The starting design is a 117-residue nanobody modelled against a bacterial DUF2185 domain-containing protein.

Target: MLRRVTKLNSERRKDDSWPFRDPPEVAVFISKKILSGEEWIYCVTHDADDGAWQFHPASGFISEDDVSIVSLRTVYQLDPSIESLVDLPLGHMAWRETQRNSWEIQKNET

Starting design: DVQLVESGGGVVQPGGSLRLSCVASGYISFIYYVGWYRQAPGKEREKVAHIETILSIKYADSAKGRFTISRDESKNTVYLQMNSLRPEDTAAYYCRARQPPGKASYWGQGTLVTVSS

Structure prediction before any mutation:
């Protein structure tokens, strides 16, 4: 009746050119090596616990000392190919063998 | 291939502590998941604790408050600190590491923990 809240109405608060449901200002985790250009985005995770996005390089164990917090906008500007991941569900990851490959998507182990 | 080697198992009395280590070697590309599992005689293998990516650490109810999983990335090593050990913690303990889905999952050979008086 009077209060029809649609997902389109809530999405109108977003930047119209902005492809993600998350606001461009949301804090995300990214490798310092990706930010510096030494590495590229190999793996993207969408954390089930808190909805966080994480962007990881192709090498090694994850080190907390190699992590920066930036805006999602910053990561999108760095690599617009993450736009294909706007529908990546919570608790899933996307990975690719090379920067030019399509993403492979799979649910994380619970 | 990644190879995992566990160590630190042994025989301890109830209330004791042990620190298990799992060292990864070989071709180490991105490892997003590390975990500890255990299997007691006559039981199914069960997860004890895991670290997934940067922020997700989970414990089984039986381990919560007594066990701590951690990692040292510079040594490619995962630890399980086990405190306040009980006889029901007696099991073979296994380390697991996973690369992204569609690549590989690796298990160690196990290290034996025995808690008895």
């Amino acid at each position: 009746m009077l209060r029809r809240v649609t997902k389109l109405n809530s999405e109108r608060r977003k930047d119209d050119s902005w492809p993600f449901r998350d606001p461009p200002e949301v804090a995300v985790f990214i490798s310092k090596k990706i930010l510096s250009g030494e590495e590229w985005i190999y793996c993207v995770t969408h954390d089930a616990d808190d909805g966080a996005w994480q962007f990881h390089p192709a090498s090694g164990f994850i080190s907390e000392d190699d992590v920066s917090i930036v805006s999602l906008r910053t990561v999108y500007q760095l690599d617009p190919s993450i736009e294909s991941l706007v529908d990546l569900p919570l608790g899933h990851m996307a990975w690719r063998e090379t920067q030019r490959n399509s993403w492979e998507i799979q649910k994380n182990e619970t | 291939d990644v190879q995992l080697v566990e160590s630190g198992g042994g025989v301890v009395q109830p209330g004791g502590s042990l620190r298990l280590s799992c060292v990864a070697s070989g071709y180490i590309s991105f490892i997003y998941y590390v975990g500890w599992y255990r299997q007691a005689p006559g039981k199914e293998r069960e997860k004890v604790a895991h670290i997934e990516t940067i922020l997700s650490i989970k414990y089984a109810d039986s381990a919560k408050g007594r066990f701590t999983i951690s990692r040292d990335e510079s040594k490619n090593t995962v630890y399980l600190q086990m405190n306040s050990l009980r006889p029901e913690d007696t099991a073979a303990y296994y380390c697991r590491a996973r690369q992204p889905p569609g690549k590989a999952s690796y298990w160690g050979q196990g290290t034996l923990v025995t808690v008895s008086s």

Numbering is sequential along each chain, without an antibody scheme. CDR1 lies across target Y42, C43 and the A58–I62 loop, CDR2 meets target F29, Q54 and V67, and CDR3 reaches target W95 and E109. All structures and effects come from computational prediction, and none is confirmed by experiment. Each candidate makes substitutions in the binder, starting from the best design so far, and is compared with that design.

The first candidate, V34P/P100I, replaces a CDR1 valine touching target F61 and a CDR3 proline against target Y42 and W95. It is predicted to be strongly deleterious. No reliable binding arrangement emerges; proline at 34 may disrupt the binder's strand, although either substitution could be responsible.

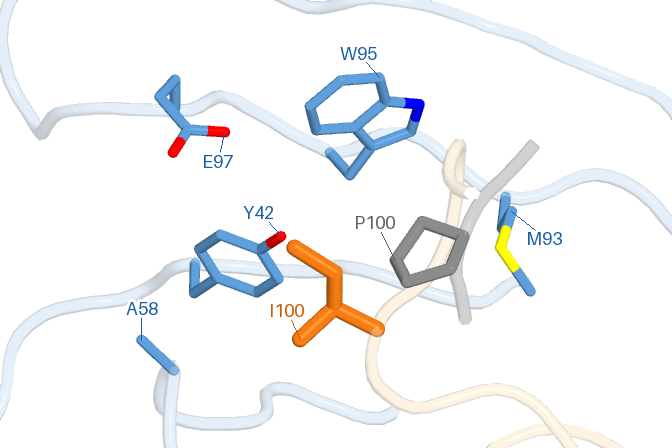
P100I overlaid on the earlier pose near target Y42 and W95, with the old side chain gray, the new orange and target residues blue. Each close-up shows one of several predicted models, with close polar atoms joined by dashes; the discussion ignores those that don't recur across predictions.

T53Y/R96G changes a threonine contacting target T45 and Q54 and an arginine salt-bridged to target E109. The pair is expected to reduce affinity. The tyrosine also reaches target M93 and N108, but this may not offset losing the salt bridge and the hydrogen bond to Q54.

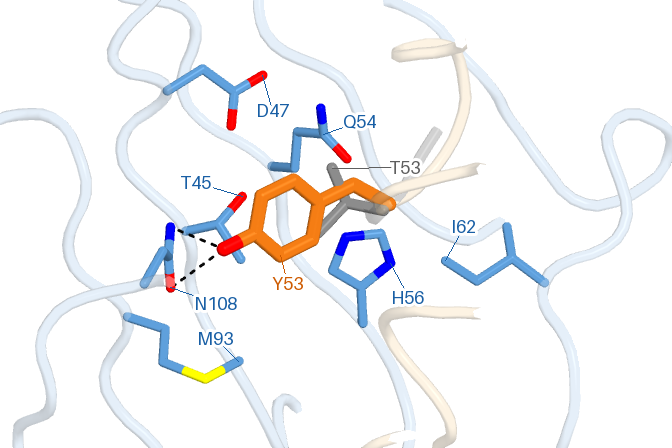
T53Y among target T45, Q54, M93 and N108.

S56H alters a CDR2 serine that grazes target D49. It is predicted to be beneficial and is carried forward. The histidine's contact remains marginal and does not explain the gain, though binder framework residues R71 and V78 now meet target I62 and F61, respectively.

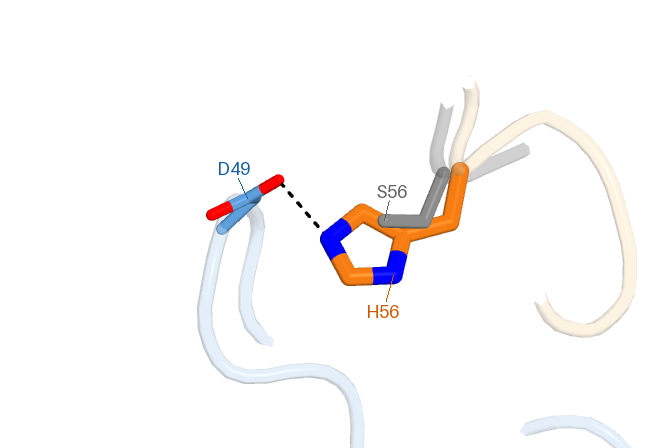
S56H beside target D49.

S29R/T53G replaces a serine skimming target A58–G60 and the threonine against target T45. Enhanced affinity is expected, and both substitutions are kept. The arginine lies against target Y42, forms a salt bridge with E97 and makes backbone hydrogen bonds to S59 and G60, while the glycine contacts little. Better anchoring of CDR1 is a plausible cause, but the effects are not separated.

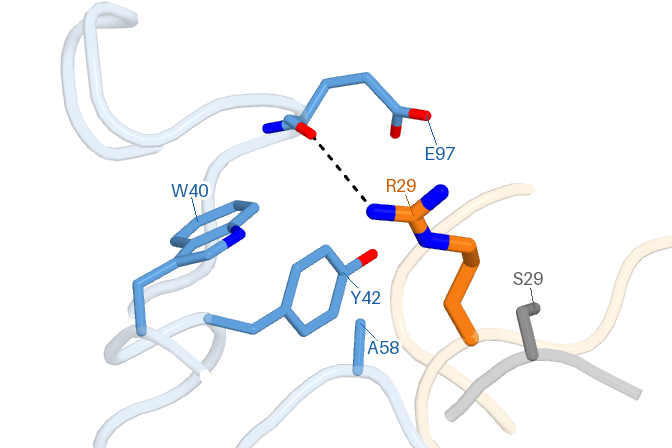
S29R near target W40, Y42, A58 and E97.

R29F/G102P exchanges that arginine and a CDR3 glycine with no consistent partner. A large reduction in affinity is expected. The proline meets target W95, but the phenylalanine only brushes target A58 and G60. Losing the arginine's salt bridge and backbone bonds probably outweighs the added contact.

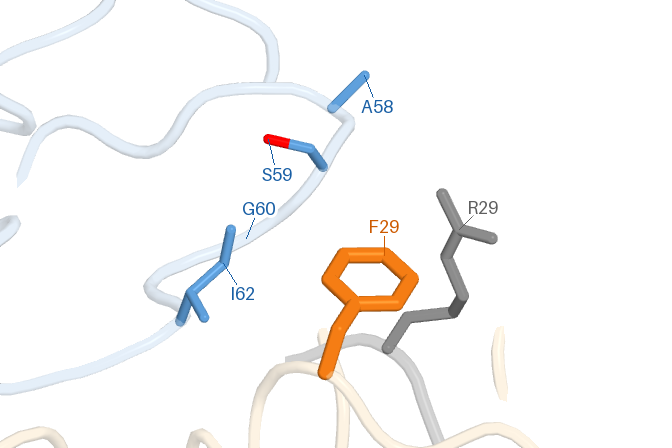
R29F near target A58, S59 and G60, with the old binder overlaid on the new pose.

R29V/F30I changes the same arginine and its neighbour, which rests on target Y42, C43, H56 and I62. This candidate is predicted to be deleterious. Isoleucine retains those partners and valine keeps the backbone bonds, so the missing bridge to target E97, or a poorer fit without the aromatic ring, may be responsible.

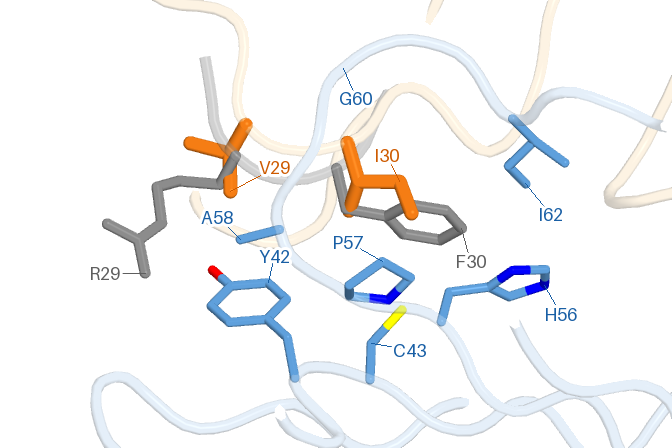
F30I and R29V with target Y42, C43, H56 and I62.

E52K/P101A replaces a glutamate at the edge of target N108–T110 and a proline against target W95. It is expected to enhance affinity and becomes the best design so far. The lysine hydrogen-bonds to the backbone of target N108 and touches T110, while alanine preserves the W95 contact. A positive charge may better suit the target's acidic end.

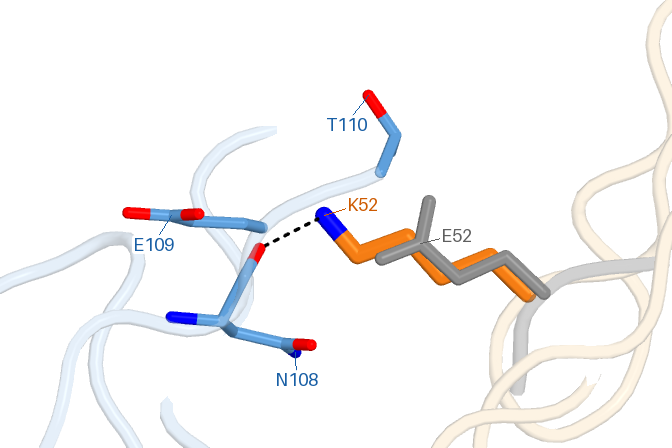
E52K beside target N108, E109 and T110.

In Y32N/I54F, the outgoing tyrosine touches target M93 and N108, and the isoleucine touches target F29, Q54, H56 and V67. The pair is predicted to be beneficial and is retained. The phenylalanine extends the contact to target I30, S31 and I62 and bonds through its backbone to Q54; the asparagine hydrogen-bonds to target N108. Binder K52 also gains a salt bridge to target D49, and binder H56 a hydrogen bond to target D47. Fuller packing and polar pairing may both contribute.

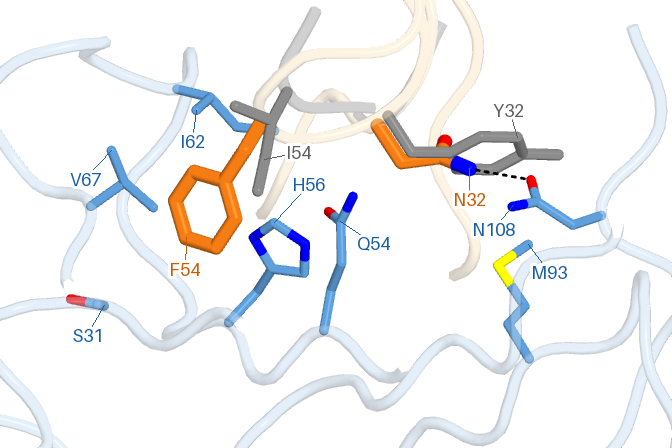
I54F and Y32N with target S31, Q54, I62, V67, M93 and N108.

G53Y/K103N alters a glycine loosely adjoining target Q54, H56 and I62 and a lysine without a stable partner. Affinity is expected to fall sharply. The tyrosine reaches target T45, D47 and N108, and the asparagine meets target Q106. Binder N32 loses its hydrogen bond to N108 as the tyrosine gains one, suggesting competition.

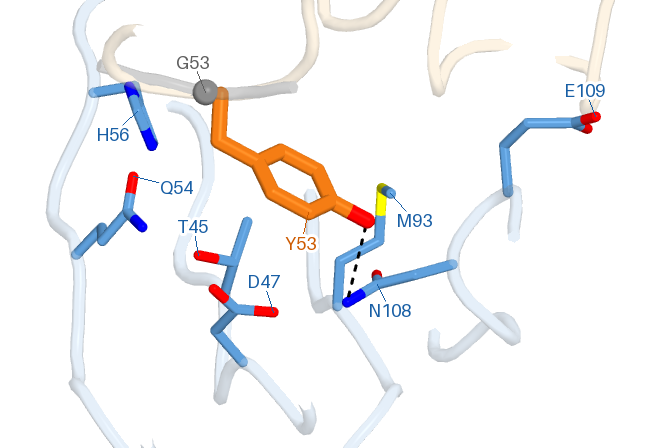
G53Y among target T45, D47, Q54 and N108.

F54E replaces the CDR2 ring nestled among target F29, H56, I62 and V67. The substitution is predicted to be highly deleterious, and the binder can no longer be placed reliably. A carboxylate is probably costly to bury in this largely nonpolar patch, especially near acidic target residues.

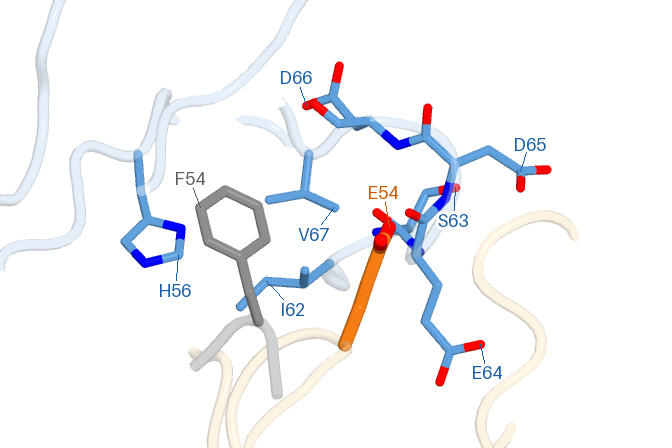
F54E overlaid on the earlier pose near target I62, E64, D65, D66 and V67.

R29K/F54D changes that ring together with the arginine linked to target Y42, S59, G60 and E97. Greatly reduced affinity is expected. The model yields no dependable complex, consistent with intolerance of acid at binder position 54; the lysine's own effect remains unknown.

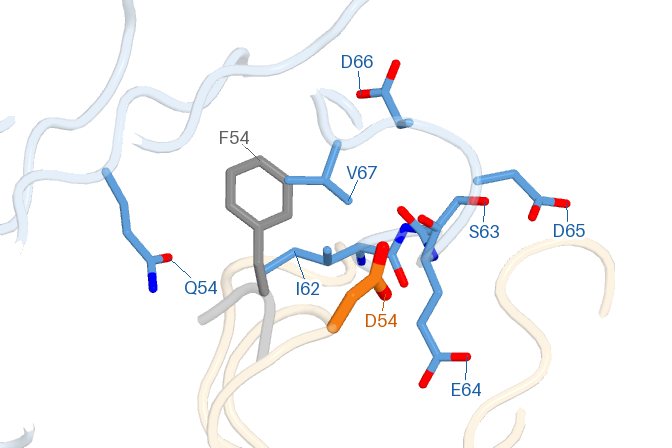
F54D overlaid on the earlier pose near target Q54, I62, E64 and V67.

F30Y adds a hydroxyl to the ring against target Y42, C43, H56 and I62. It is predicted to be strongly deleterious. Tyrosine keeps these neighbours and adds hydrogen bonds to target H56 and A58, but contacts elsewhere with target M93, T110 and S63 are lost. Accommodating the hydroxyl may shift the binder unfavorably.

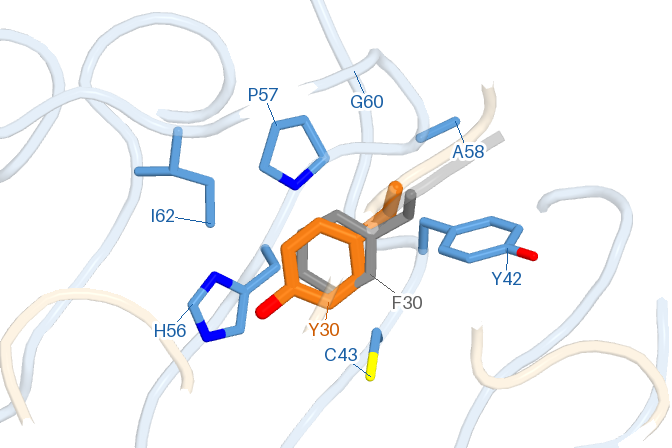
F30Y among target Y42, C43, H56 and A58.

H50I/A101W replaces a histidine touching target T110 and the alanine on target W95. The combination is expected to reduce affinity markedly. With no trustworthy placement of the binder, contacts cannot show which substitution matters.

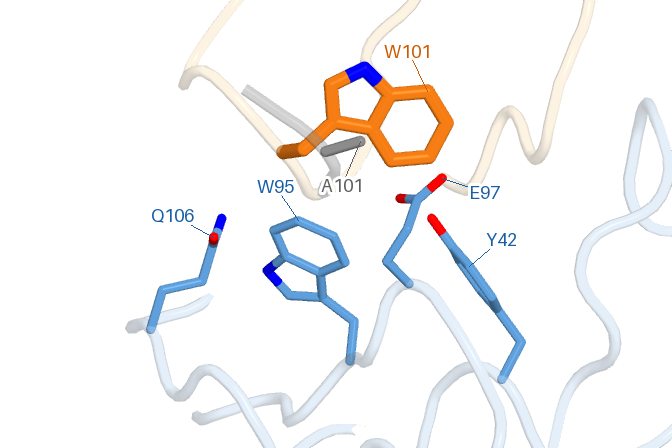
A101W near target Y42, W95, E97 and Q106.

Y27H/A101Y changes a tyrosine in faint contact with target E97 and the same alanine. It is predicted to be neutral and is not adopted. The histidine finds no lasting partner and the new tyrosine stays against target W95, suggesting that position 101 can accommodate a ring.

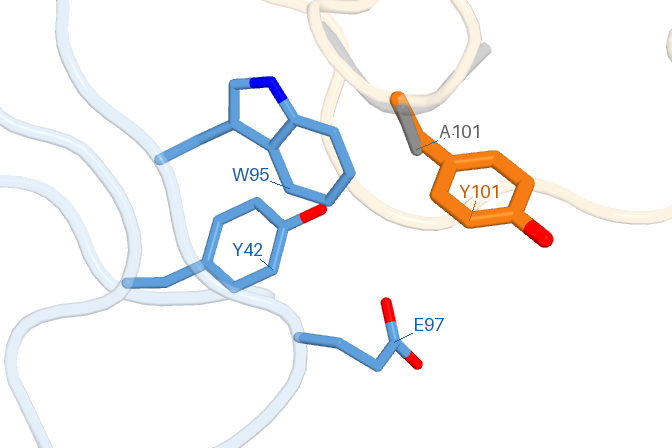
A101Y near target Y42, W95 and E97.

K52Y/L55S removes a lysine engaging target D49 and T110 and a leucine against target F29. The predicted effect is severely deleterious. The binding arrangement becomes uncertain, perhaps because CDR2 gives up both charge pairing and hydrophobic contact.

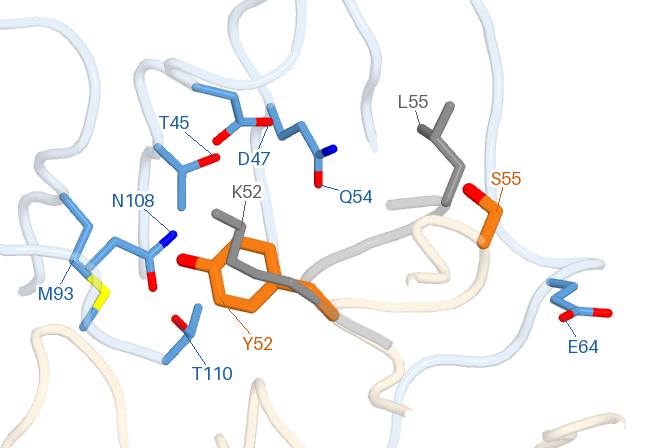
K52Y and L55S overlaid on the earlier pose near target D47, E64, N108 and T110.

F30Y/P100S alters the ring against target Y42, C43, H56 and I62 and the proline on target M93 and W95. Reduced affinity is expected. The tyrosine shifts toward the target's P57–I62 loop, and the serine toward Y42 and C43. Binder R29 loses its contact with target Y42 and its bond to S59, suggesting a less favorable seating of CDR1.

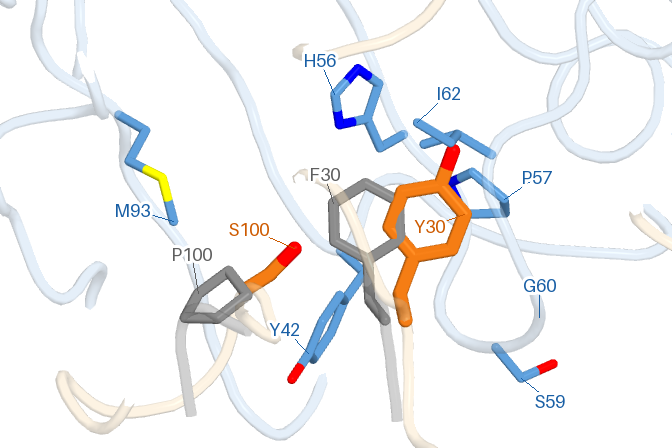
F30Y and P100S with target Y42, H56, P57, I62 and M93.

F30N/K103E replaces the same phenylalanine and the unengaged CDR3 lysine. This pair is predicted to be deleterious. The asparagine hydrogen-bonds along the backbone of target P57–G60, while binder R29 loses its bonds there and the glutamate remains unengaged. The new bonds seem a poor exchange for aromatic packing.

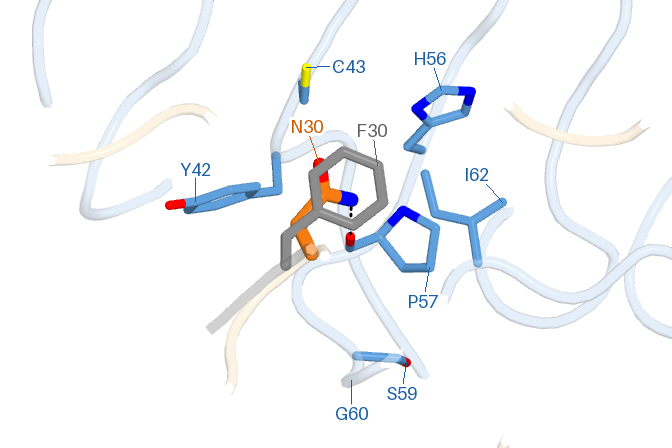
F30N near target Y42, P57, S59 and G60.

P100R exchanges the proline resting on target M93 and W95. It is expected to reduce affinity greatly. The arginine keeps only W95, while binder N32 loses target M93 and binder A101 loses W95. A long, charged side chain probably fits this hydrophobic surface poorly.

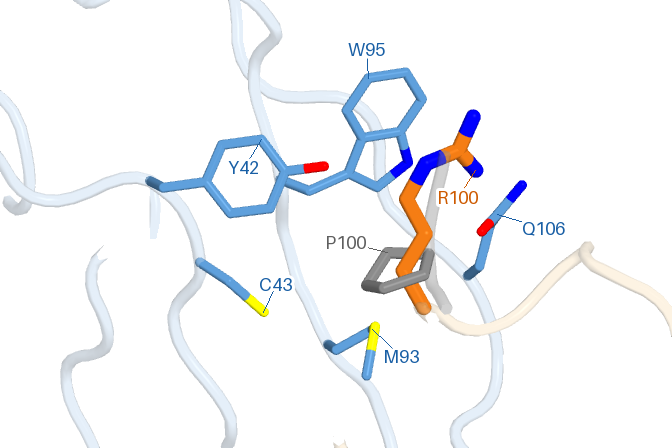
P100R near target Y42, M93, W95 and Q106.

The best design overall carries S29R/Y32N/E52K/T53G/I54F/S56H/P101A. Together these substitutions are expected to enhance affinity greatly over the start, and the interface is modelled with confidence.

Final design: DVQLVESGGGVVQPGGSLRLSCVASGYIRFINYVGWYRQAPGKEREKVAHIKGFLHIKYADSAKGRFTISRDESKNTVYLQMNSLRPEDTAAYYCRARQPAGKASYWGQGTLVTVSS

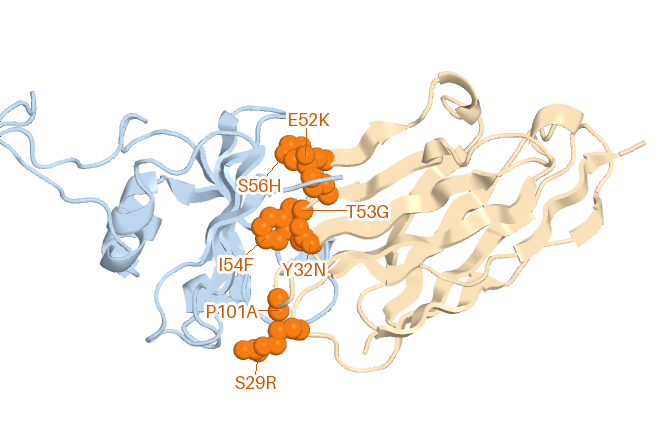
The final complex, with the target pale blue, the binder pale orange and side chains that differ from the start as orange spheres.

The predictions favor a binder with a hydrophobic centre: phenylalanine at 30 against target Y42, C43, H56 and I62, and phenylalanine at 54 across target F29, H56, I62 and V67. Binder I31, V34 and nearby framework residues surround target F61, while P100 and A101 cover target W95. Around this centre, the favored side chains are polar and complementary: arginine at 29 for target E97, lysine at 52 for target D49, histidine at 56 for target D47 and asparagine at 32 for target N108, with a compact glycine at 53. Of the retained substitutions, only S56H is assessed alone.

The predictions most directly disfavor an acid at binder position 54, a hydroxyl on the ring at 30 and arginine at 100. Paired substitutions also argue against tyrosine at 53 and against giving up R29. Added hydrogen bonds are not in themselves a sign of better predicted affinity, particularly when they come at the cost of existing contacts.